# Fitting a nanobody to an Asp23/Gls24 family protein

Our target is an Asp23/Gls24 family envelope stress response protein from Streptomycetaceae: MRQPAQRASSREMSVLARTTAGGAALAVPGVVDLQPGLLDAVAQVSGGLLPGRVPGVTTRVLDGVLHVDVQFRAAADHRVLDVARAVRTAVTAEVRERTGHQRVVVHVLVTDAGV

And here is the binder we start with, a nanobody: QVQLQESGGGLVQPGSSLRLSCAASGFTFSDYIMHWVRQAPGKGPEWVSIITMSGLYANYATSVKGRFSISRDNPSKTLYLQMNSLRPEDSAVYYCARQPPNSYSSGNHLNALDYRGQGTQVTVSS

Predicted starting complex, target first:
């Protein structure tokens, strides 16, 4: 028997969302790598308790909306804004598909674009 | 069991095109990010390309951008690499490889991979 897709926030959905988002971001032209932020650093210090961490990616559910934060370094030969938009589109599409959660908002932060 | 079987390699002249295929079995293909990796004689493996689970987004090593195109067909569990404008430095054994859903690696795609096929030889020679 196949269980219904996980559409509400859960620990398993959050792990799946983070790993999916990381993979999707890395597949976008102009993304060099994921970059951990301050929140990742704090979680890492306490986060031996957080399996499924993806440095540079955090998730939270607010009012039924899955918020995904992605921090990455952009290649110097790409327009930062174009890369950021592509990351938002790719992560949104892949996370919706993988998790079944339709209300997804992706926030991007580019840390090393050389603009 | 998990199998990835590459085909479509061969001996070609510079400027030629080849299309590689990779047949997957023994796992849910659509759950995996897929990659191509190549290895020339006497060298370490070199990452070539990545494609998302949906097949909608792809990225490439700088050395092959604009010449190579990765694609996938999830119903047929097949990964492809279209290689155009082939150069002698493209000569290598080409492997398809999968990235598990719970895997990542900052800065080095090779460290995120858990399985590779046996490879297919591509030789570009005058």
């Amino acid at each position: 028997m196949r269980q219904p897709a996980q559409r509400a926030s859960s620990r398993e959905m959050s792990v799946l969302a983070r790993t999916t988002a990381g993979g999707a971001a890395l597949a976008v032209p102009g993304v060099v790598d994921l970059q951990p932020g301050l929140l990742d650093a704090v979680a890492q210090v306490s986060g031996g308790l957080l399996p499924g961490r993806v440095p540079g990616v955090t998730t939270r559910v607010l009012d039924g909306v899955l918020h995904v934060d992605v921090q990455f370094r952009a290649a110097a030969d790409h327009r930062v804004l174009d890369v950021a938009r592509a990351v938002r589109t790719a992560v949104t599409a892949e996370v919706r598909e993988r998790t079944g959660h339709q209300r997804v908002v992706v926030h991007v932060l580019v840390t090393d674009a050389g603009v | 069991q998990v199998q990835l079987q590459e085909s479509g390699g061969g001996l070609v002249q510079p400027g030629s095109s080849l299309r590689l295929s990779c047949a997957a079995s023994g796992f849910t293909f659509s759950d995996y990010i897929m990659h191509w990796v190549r290895q020339a004689p006497g060298k370490g493996p070199e990452w070539v390309s990545i494609i998302t689970m949906s097949g909608l987004y792809a990225n490439y090593a700088t050395s092959v951008k604009g010449r190579f195109s990765i694609s996938r067909d999830n119903p047929s569990k097949t990964l492809y690499l279209q290689m155009n404008s082939l150069r002698p430095e493209d000569s290598a054994v080409y492997y398809c490889a999968r990235q598990p859903p719970n895997s990542y690696s900052s800065g080095n795609h090779l460290n995120a991979l858990d399985y590779r096929g046996q490879g297919t030889q591509v030789t570009v020679s005058s």

Let's look at where they meet. The site is mostly helical. One target helix presents T19, G23 and A27, a surface with very small side chains. Another presents T89 and A90, followed by the charged E94 and R98. The binder's CDR2 loop reaches across both, while D31 in its CDR1 forms a salt bridge with target R98. From CDR3, binder Y104 rests against a target loop at V54 and P55.

We number each chain sequentially, without any antibody scheme. All the structures and binding outcomes here are computed, and none is measured. Each design mutates the running best binder and is compared with it.

## Design 1: Y104D

We begin in CDR3, where the Y104D variant is predicted to bind the target worse. The tyrosine lies against target V54 and P55, both nonpolar. With aspartate there, the binder cannot be placed reliably, so we have no new contacts to read. Perhaps a charge is costly in that environment. We keep the tyrosine.

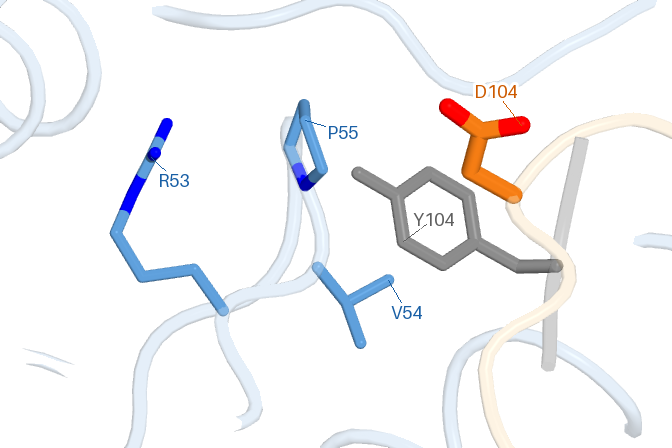
Y104D laid onto the earlier pose, with the old side chain gray, the new one orange, and target R53, V54 and P55 blue. The close-ups each come from a single predicted structure, whose polar contacts are dashed; a bond that most other predictions lack is treated as absent in the text.

## Design 2: G107A

Following G107A, also in CDR3, we expect binding about as tight as the running best's. Glycine only grazes target D33, and so does alanine. Elsewhere, binder T52 picks up target A24 and binder H109 picks up target L26, without a clear benefit. The extra methyl seems tolerated, but we don't carry it forward.

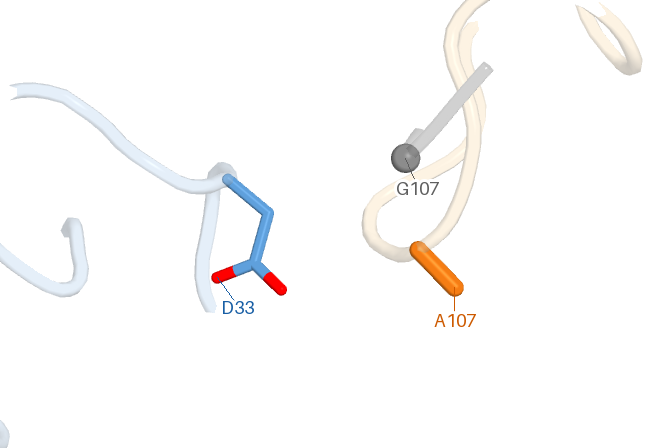
G107A beside target D33.

## Design 3: Y57L

Now to CDR2. Between the running best and the Y57L variant, the better predicted binder is the running best, by a wide margin. The tyrosine covers target T89 and A90, and with leucine no trustworthy bound arrangement emerges. Leucine is hydrophobic too, so this patch may need the reach or flat face of the ring.

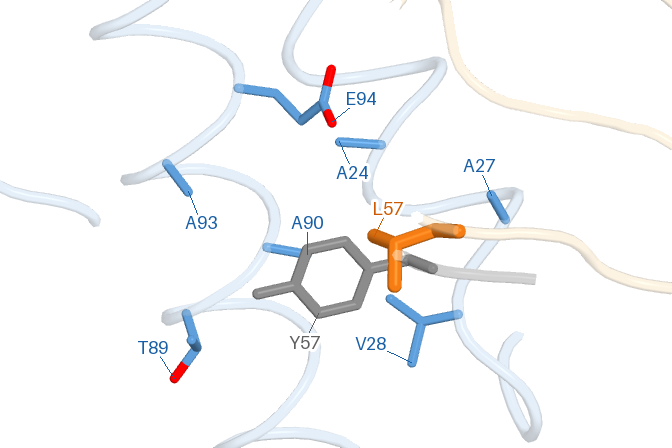
Y57L among target A24, A27, V28, T89, A90, A93 and E94.

## Design 4: S54D

The S54D variant binds far worse in the prediction. This CDR2 serine hydrogen-bonds to target E94. Aspartate would replace a donor with a negative charge, right beside another negative charge. Repulsion is the natural explanation, although the variant's placement is too uncertain for us to check it.

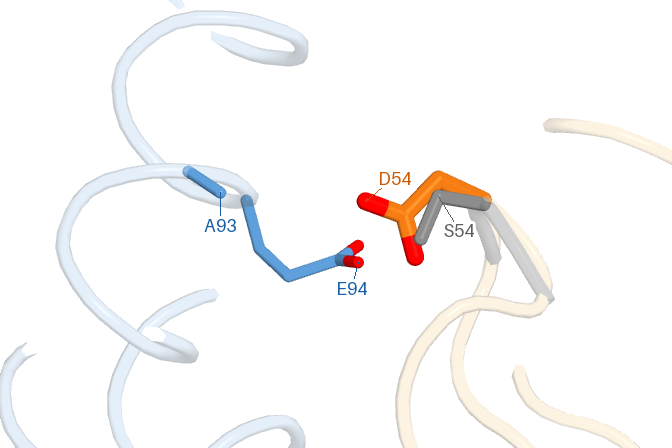
S54D laid onto the earlier pose, near target A93 and E94.

## Design 5: Y104G

Following Y104G, the binder is predicted to hold on about as tightly as the running best. The ring's packing against target V54 and P55 is gone, and glycine merely brushes target L34 and P55. Think back to Y104D: if we can spare the ring here, the trouble there probably comes from the aspartate itself. With nothing gained, tyrosine stays.

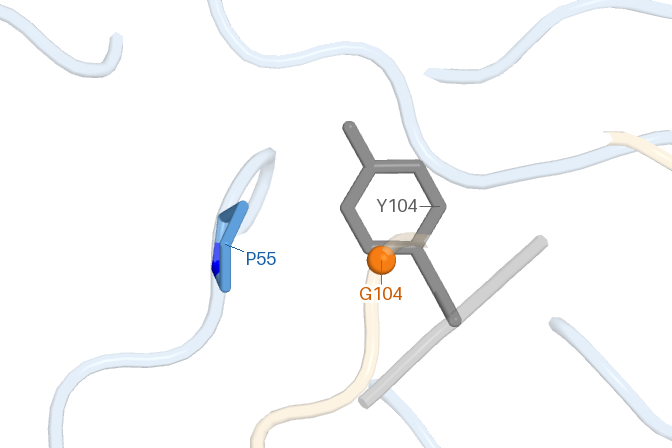
Y104G near target P55, with the old binder laid onto the new pose.

## Design 6: I33V

Of the running best and the I33V variant, the better modelled binder is the variant. This CDR1 residue sits against target G23 both before and after. Valine keeps the branched, nonpolar character with one carbon fewer, which may let it fit the helix more comfortably, though the contacts don't reveal a cause. I33V becomes part of the running best.

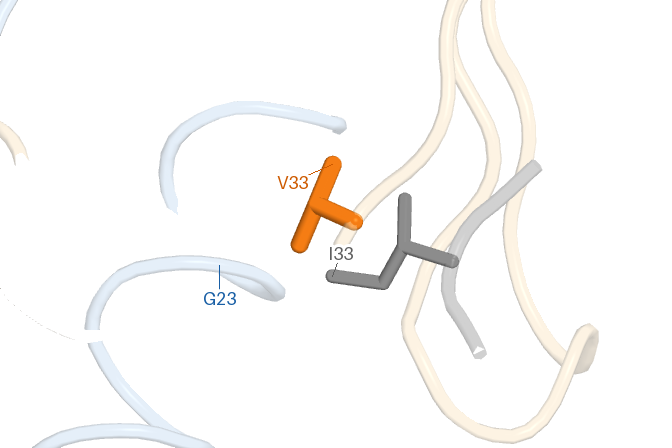
I33V opposite target G23.

## Design 7: S30A

The S30A variant is computed to bind about as well as the running best. At this stage, S30 in CDR1 hydrogen-bonds to target R98 through its own backbone. Alanine offers the same backbone and keeps that bond, which probably explains why the hydroxyl isn't missed. We stay with serine.

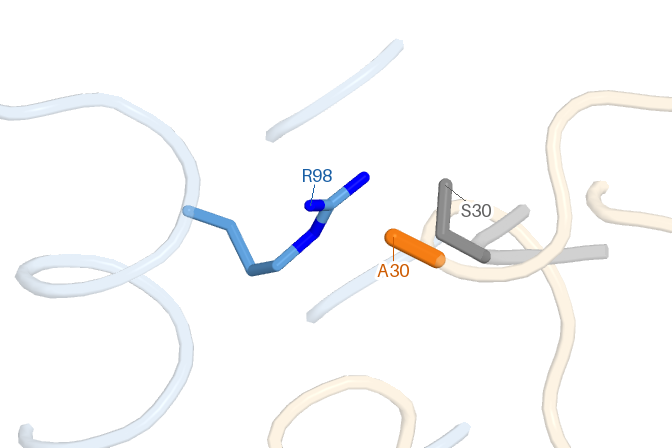
S30A beside target R98.

## Design 8: A58M

After A58M, predicted binding is about as tight as before. This CDR2 alanine makes only glancing contact with target A27, and methionine, for all its length, does no more. A larger hydrophobic side chain presumably adds little unless it has target surface to cover. The running best is unchanged.

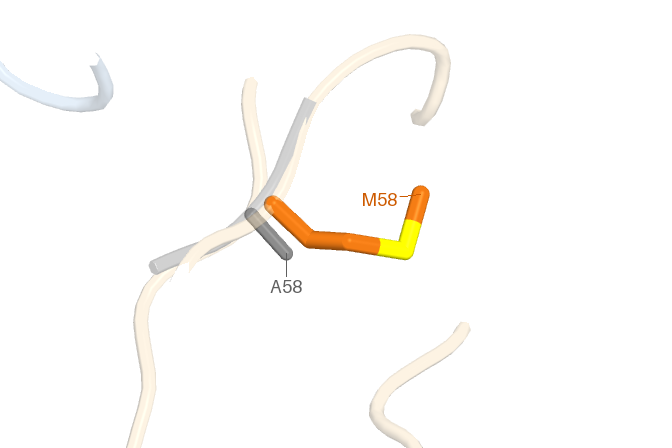
A58M, with no target residue close enough to be drawn.

## Design 9: G107F

Compare the running best with the G107F variant, and neither is clearly the better predicted binder. G107 now has a hydrogen bond from its backbone to target D33. Phenylalanine gives that up and leans on target L26 instead. A polar contact is traded for a nonpolar one, and they may roughly cancel. We retain glycine.

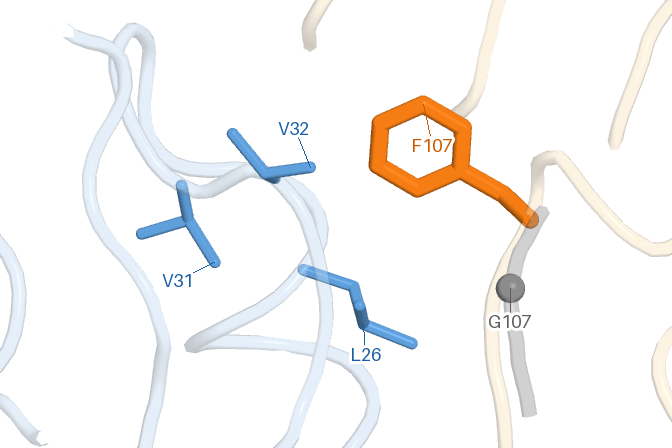
G107F near target L26, V31 and V32, with the old binder laid onto the new pose.

## Design 10: T52V

Back in CDR2, the T52V variant is predicted to bind worse. This is a useful comparison, because valine has nearly the shape of threonine, with a methyl in place of the hydroxyl. Both fit against target A24 and E94, but only threonine hydrogen-bonds to E94.

The variant does gain contacts at target L26, where binder N59 bonds to the backbone and binder H109 adds packing. These apparently don't make up for the lost bond, and threonine stays.

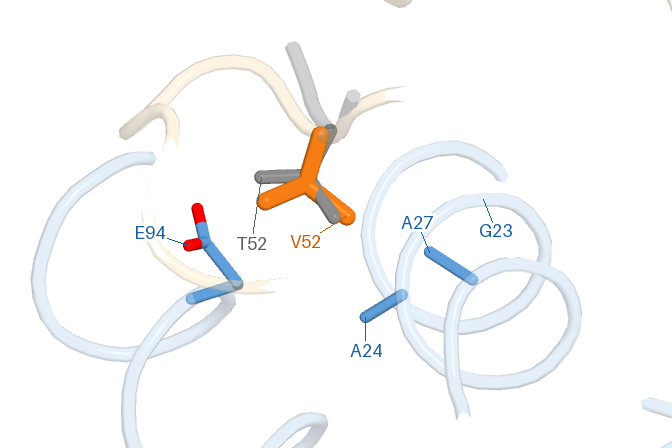
T52V among target G23, A24, A27 and E94.

## Design 11: L56S

Following L56S, we expect the binder to hold less tightly. This CDR2 leucine lies across target A93, E94 and E97, and its backbone hydrogen-bonds to E94. Serine hardly reaches E94, and binder M53 also loses its contact with target R98. Remember that glutamates have hydrocarbon stems. Leucine can cover them, and serine is probably too small and polar for the job.

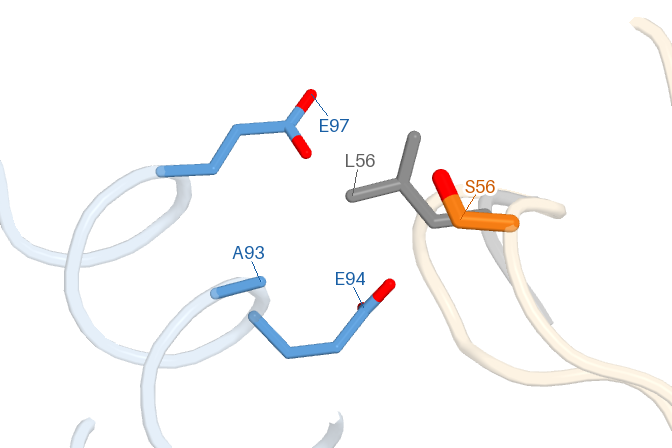
L56S facing target A93, E94 and E97.

## Design 12: M53T

Between the running best and the M53T variant, the prediction favors the running best. The long, flexible methionine in CDR2 spans both target helices, touching T20 on one and R98 on the other. Threonine keeps only R98. The shorter reach is the likely cost, so we keep methionine.

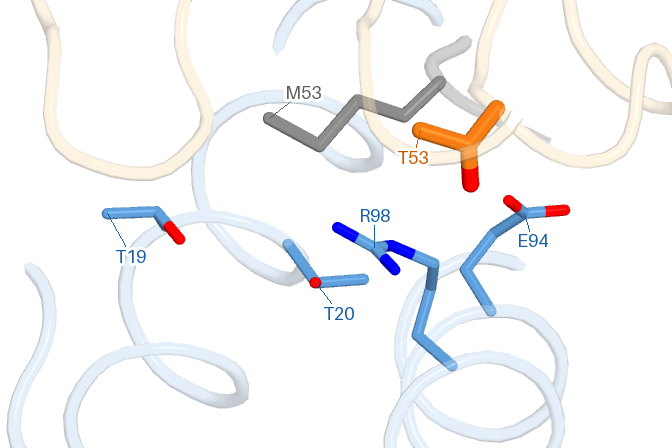
M53T with target T19, T20, E94 and R98.

## Design 13: I50L

The I50L variant is predicted to bind the target far better. All we have done is move a branch along a CDR2 side chain. Isoleucine touches target L26 and A27, and leucine only A27, so the local contacts don't explain the gain.

Look further along the binder, though: S54 now meets target E97, Y57 meets target T89, and N59 hydrogen-bonds to the backbone of target A27. The new shape may let the whole loop settle better. We carry I50L forward with I33V.

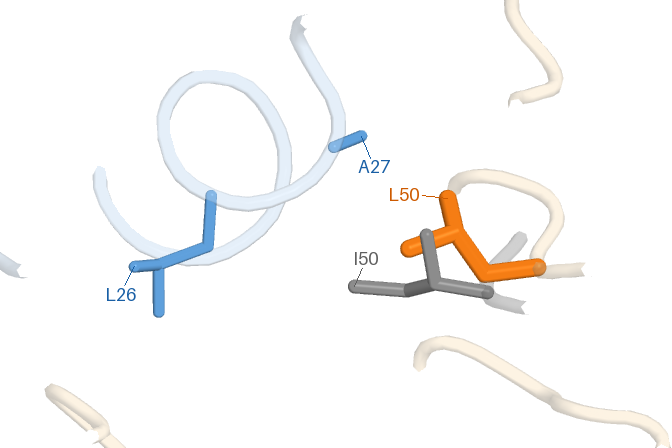
I50L beside target L26 and A27.

## Design 14: L56K

Following L56K, modelled binding is far weaker. Lysine does form a salt bridge with target E97. But it gives up leucine's packing across target A93, E94 and E97, along with the backbone hydrogen bond to E94. Its neighbors change too: binder T52, S54 and Y57 lose their packing against target E94, E97 and T89, respectively, although Y57 picks up E94.

Taken with L56S, this suggests that nonpolar coverage matters more here than a matching charge. Leucine stays.

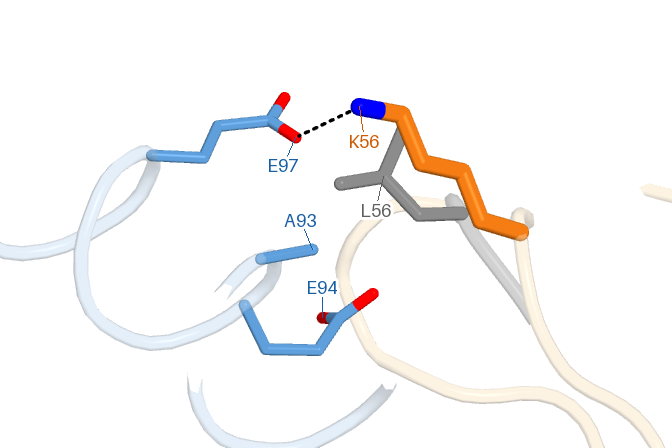
L56K facing target A93, E94 and E97.

## Design 15: S54T

Of the running best and the S54T variant, the better predicted binder is the variant. Threonine keeps a hydroxyl bonded to target E94, though the bond from the binder backbone goes. With its added methyl, it nestles against target E94 and R98 as well as E97.

Elsewhere, binder Y57 gains target E94, binder N59 gains target A27, and binder Y104 hydrogen-bonds to the backbone of target T19. Binder L56 loses its contacts with target A93 and E94, hydrogen bond included. Recalling S54D, we can infer that this position welcomes a little bulk when it remains a neutral donor. S54T joins the running best.

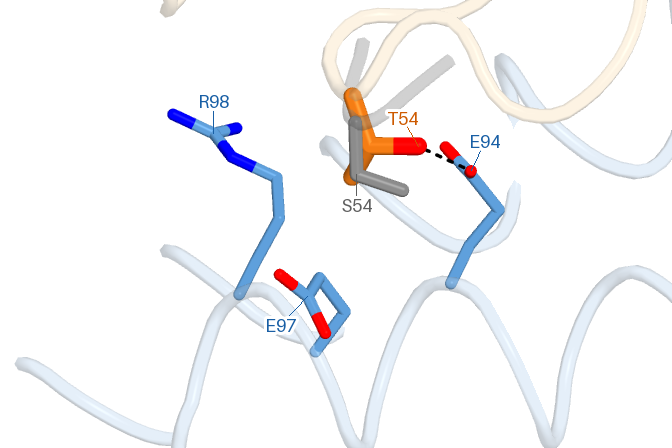
S54T among target E94, E97 and R98.

## Design 16: Y57T

The Y57T variant is computed to bind worse. The tyrosine now covers target A90, A93 and E94, whereas threonine only skims target A27, A90 and E94. Binder M53 gains a backbone hydrogen bond to target E94, and binder L56 gains packing on that helix. However, binder N59 lets go of target A27, and binder Y104 loses its bond to target T19 and its contact with G22. As with Y57L, the ring seems to be what is missed, and we keep it.

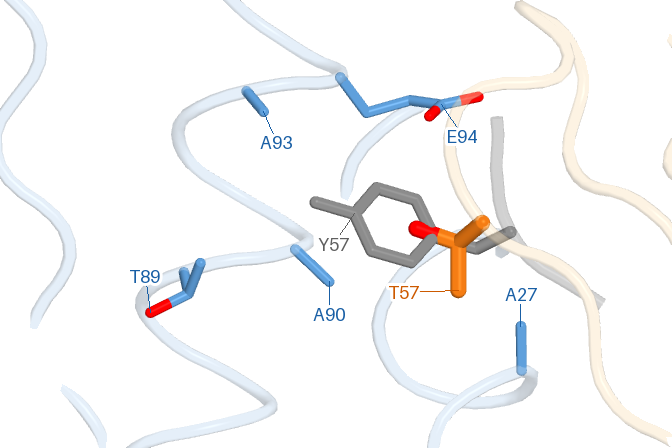
Y57T with target A27, T89, A90, A93 and E94.

## What this target wants from a binder

Our best design overall carries I33V, I50L and S54T, and is predicted to bind far better than the start, with a confidently modelled interface.

Here is its sequence: QVQLQESGGGLVQPGSSLRLSCAASGFTFSDYVMHWVRQAPGKGPEWVSLITMTGLYANYATSVKGRFSISRDNPSKTLYLQMNSLRPEDSAVYYCARQPPNSYSSGNHLNALDYRGQGTQVTVSS

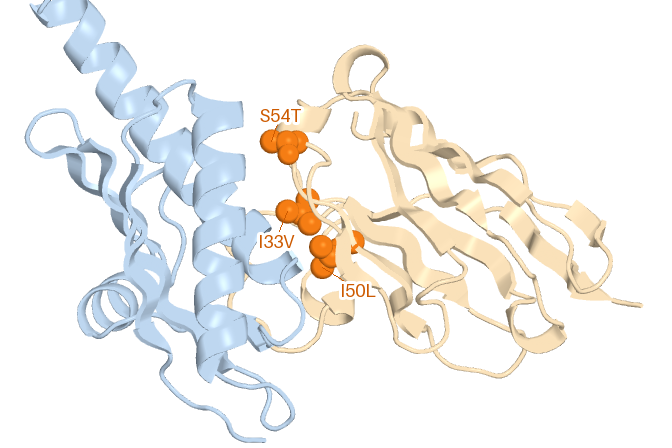
The final complex, with the target pale blue, the binder pale orange, and the I33V, I50L and S54T side chains as orange spheres.

So what do the predictions favor? CDR2 carries much of the interface. Facing target E94, they favor small hydroxyl-bearing residues at binder positions 52 and 54, with threonine the best tried at both. Around them, they favor broad packing: a long methionine at 53, a nonpolar leucine at 56 and an aromatic ring at 57. Against target G23 and A27, exact aliphatic shape seems to count, with valine preferred at binder position 33 and leucine at 50.

Binder D31 keeps its salt bridge to target R98, though no mutation tests it. Binder positions 30, 58 and 107 tolerate the changes tried. Binder Y104 can give way to glycine early on, but in the final complex it touches a broad patch including target T19, L26 and L34, so that freedom may no longer hold.

Finally, the predictions argue against aspartate at binder positions 54 and 104, against losing the hydroxyl at 52, against shrinking 53, 56 or 57, and against trading the packing at 56 for a salt bridge.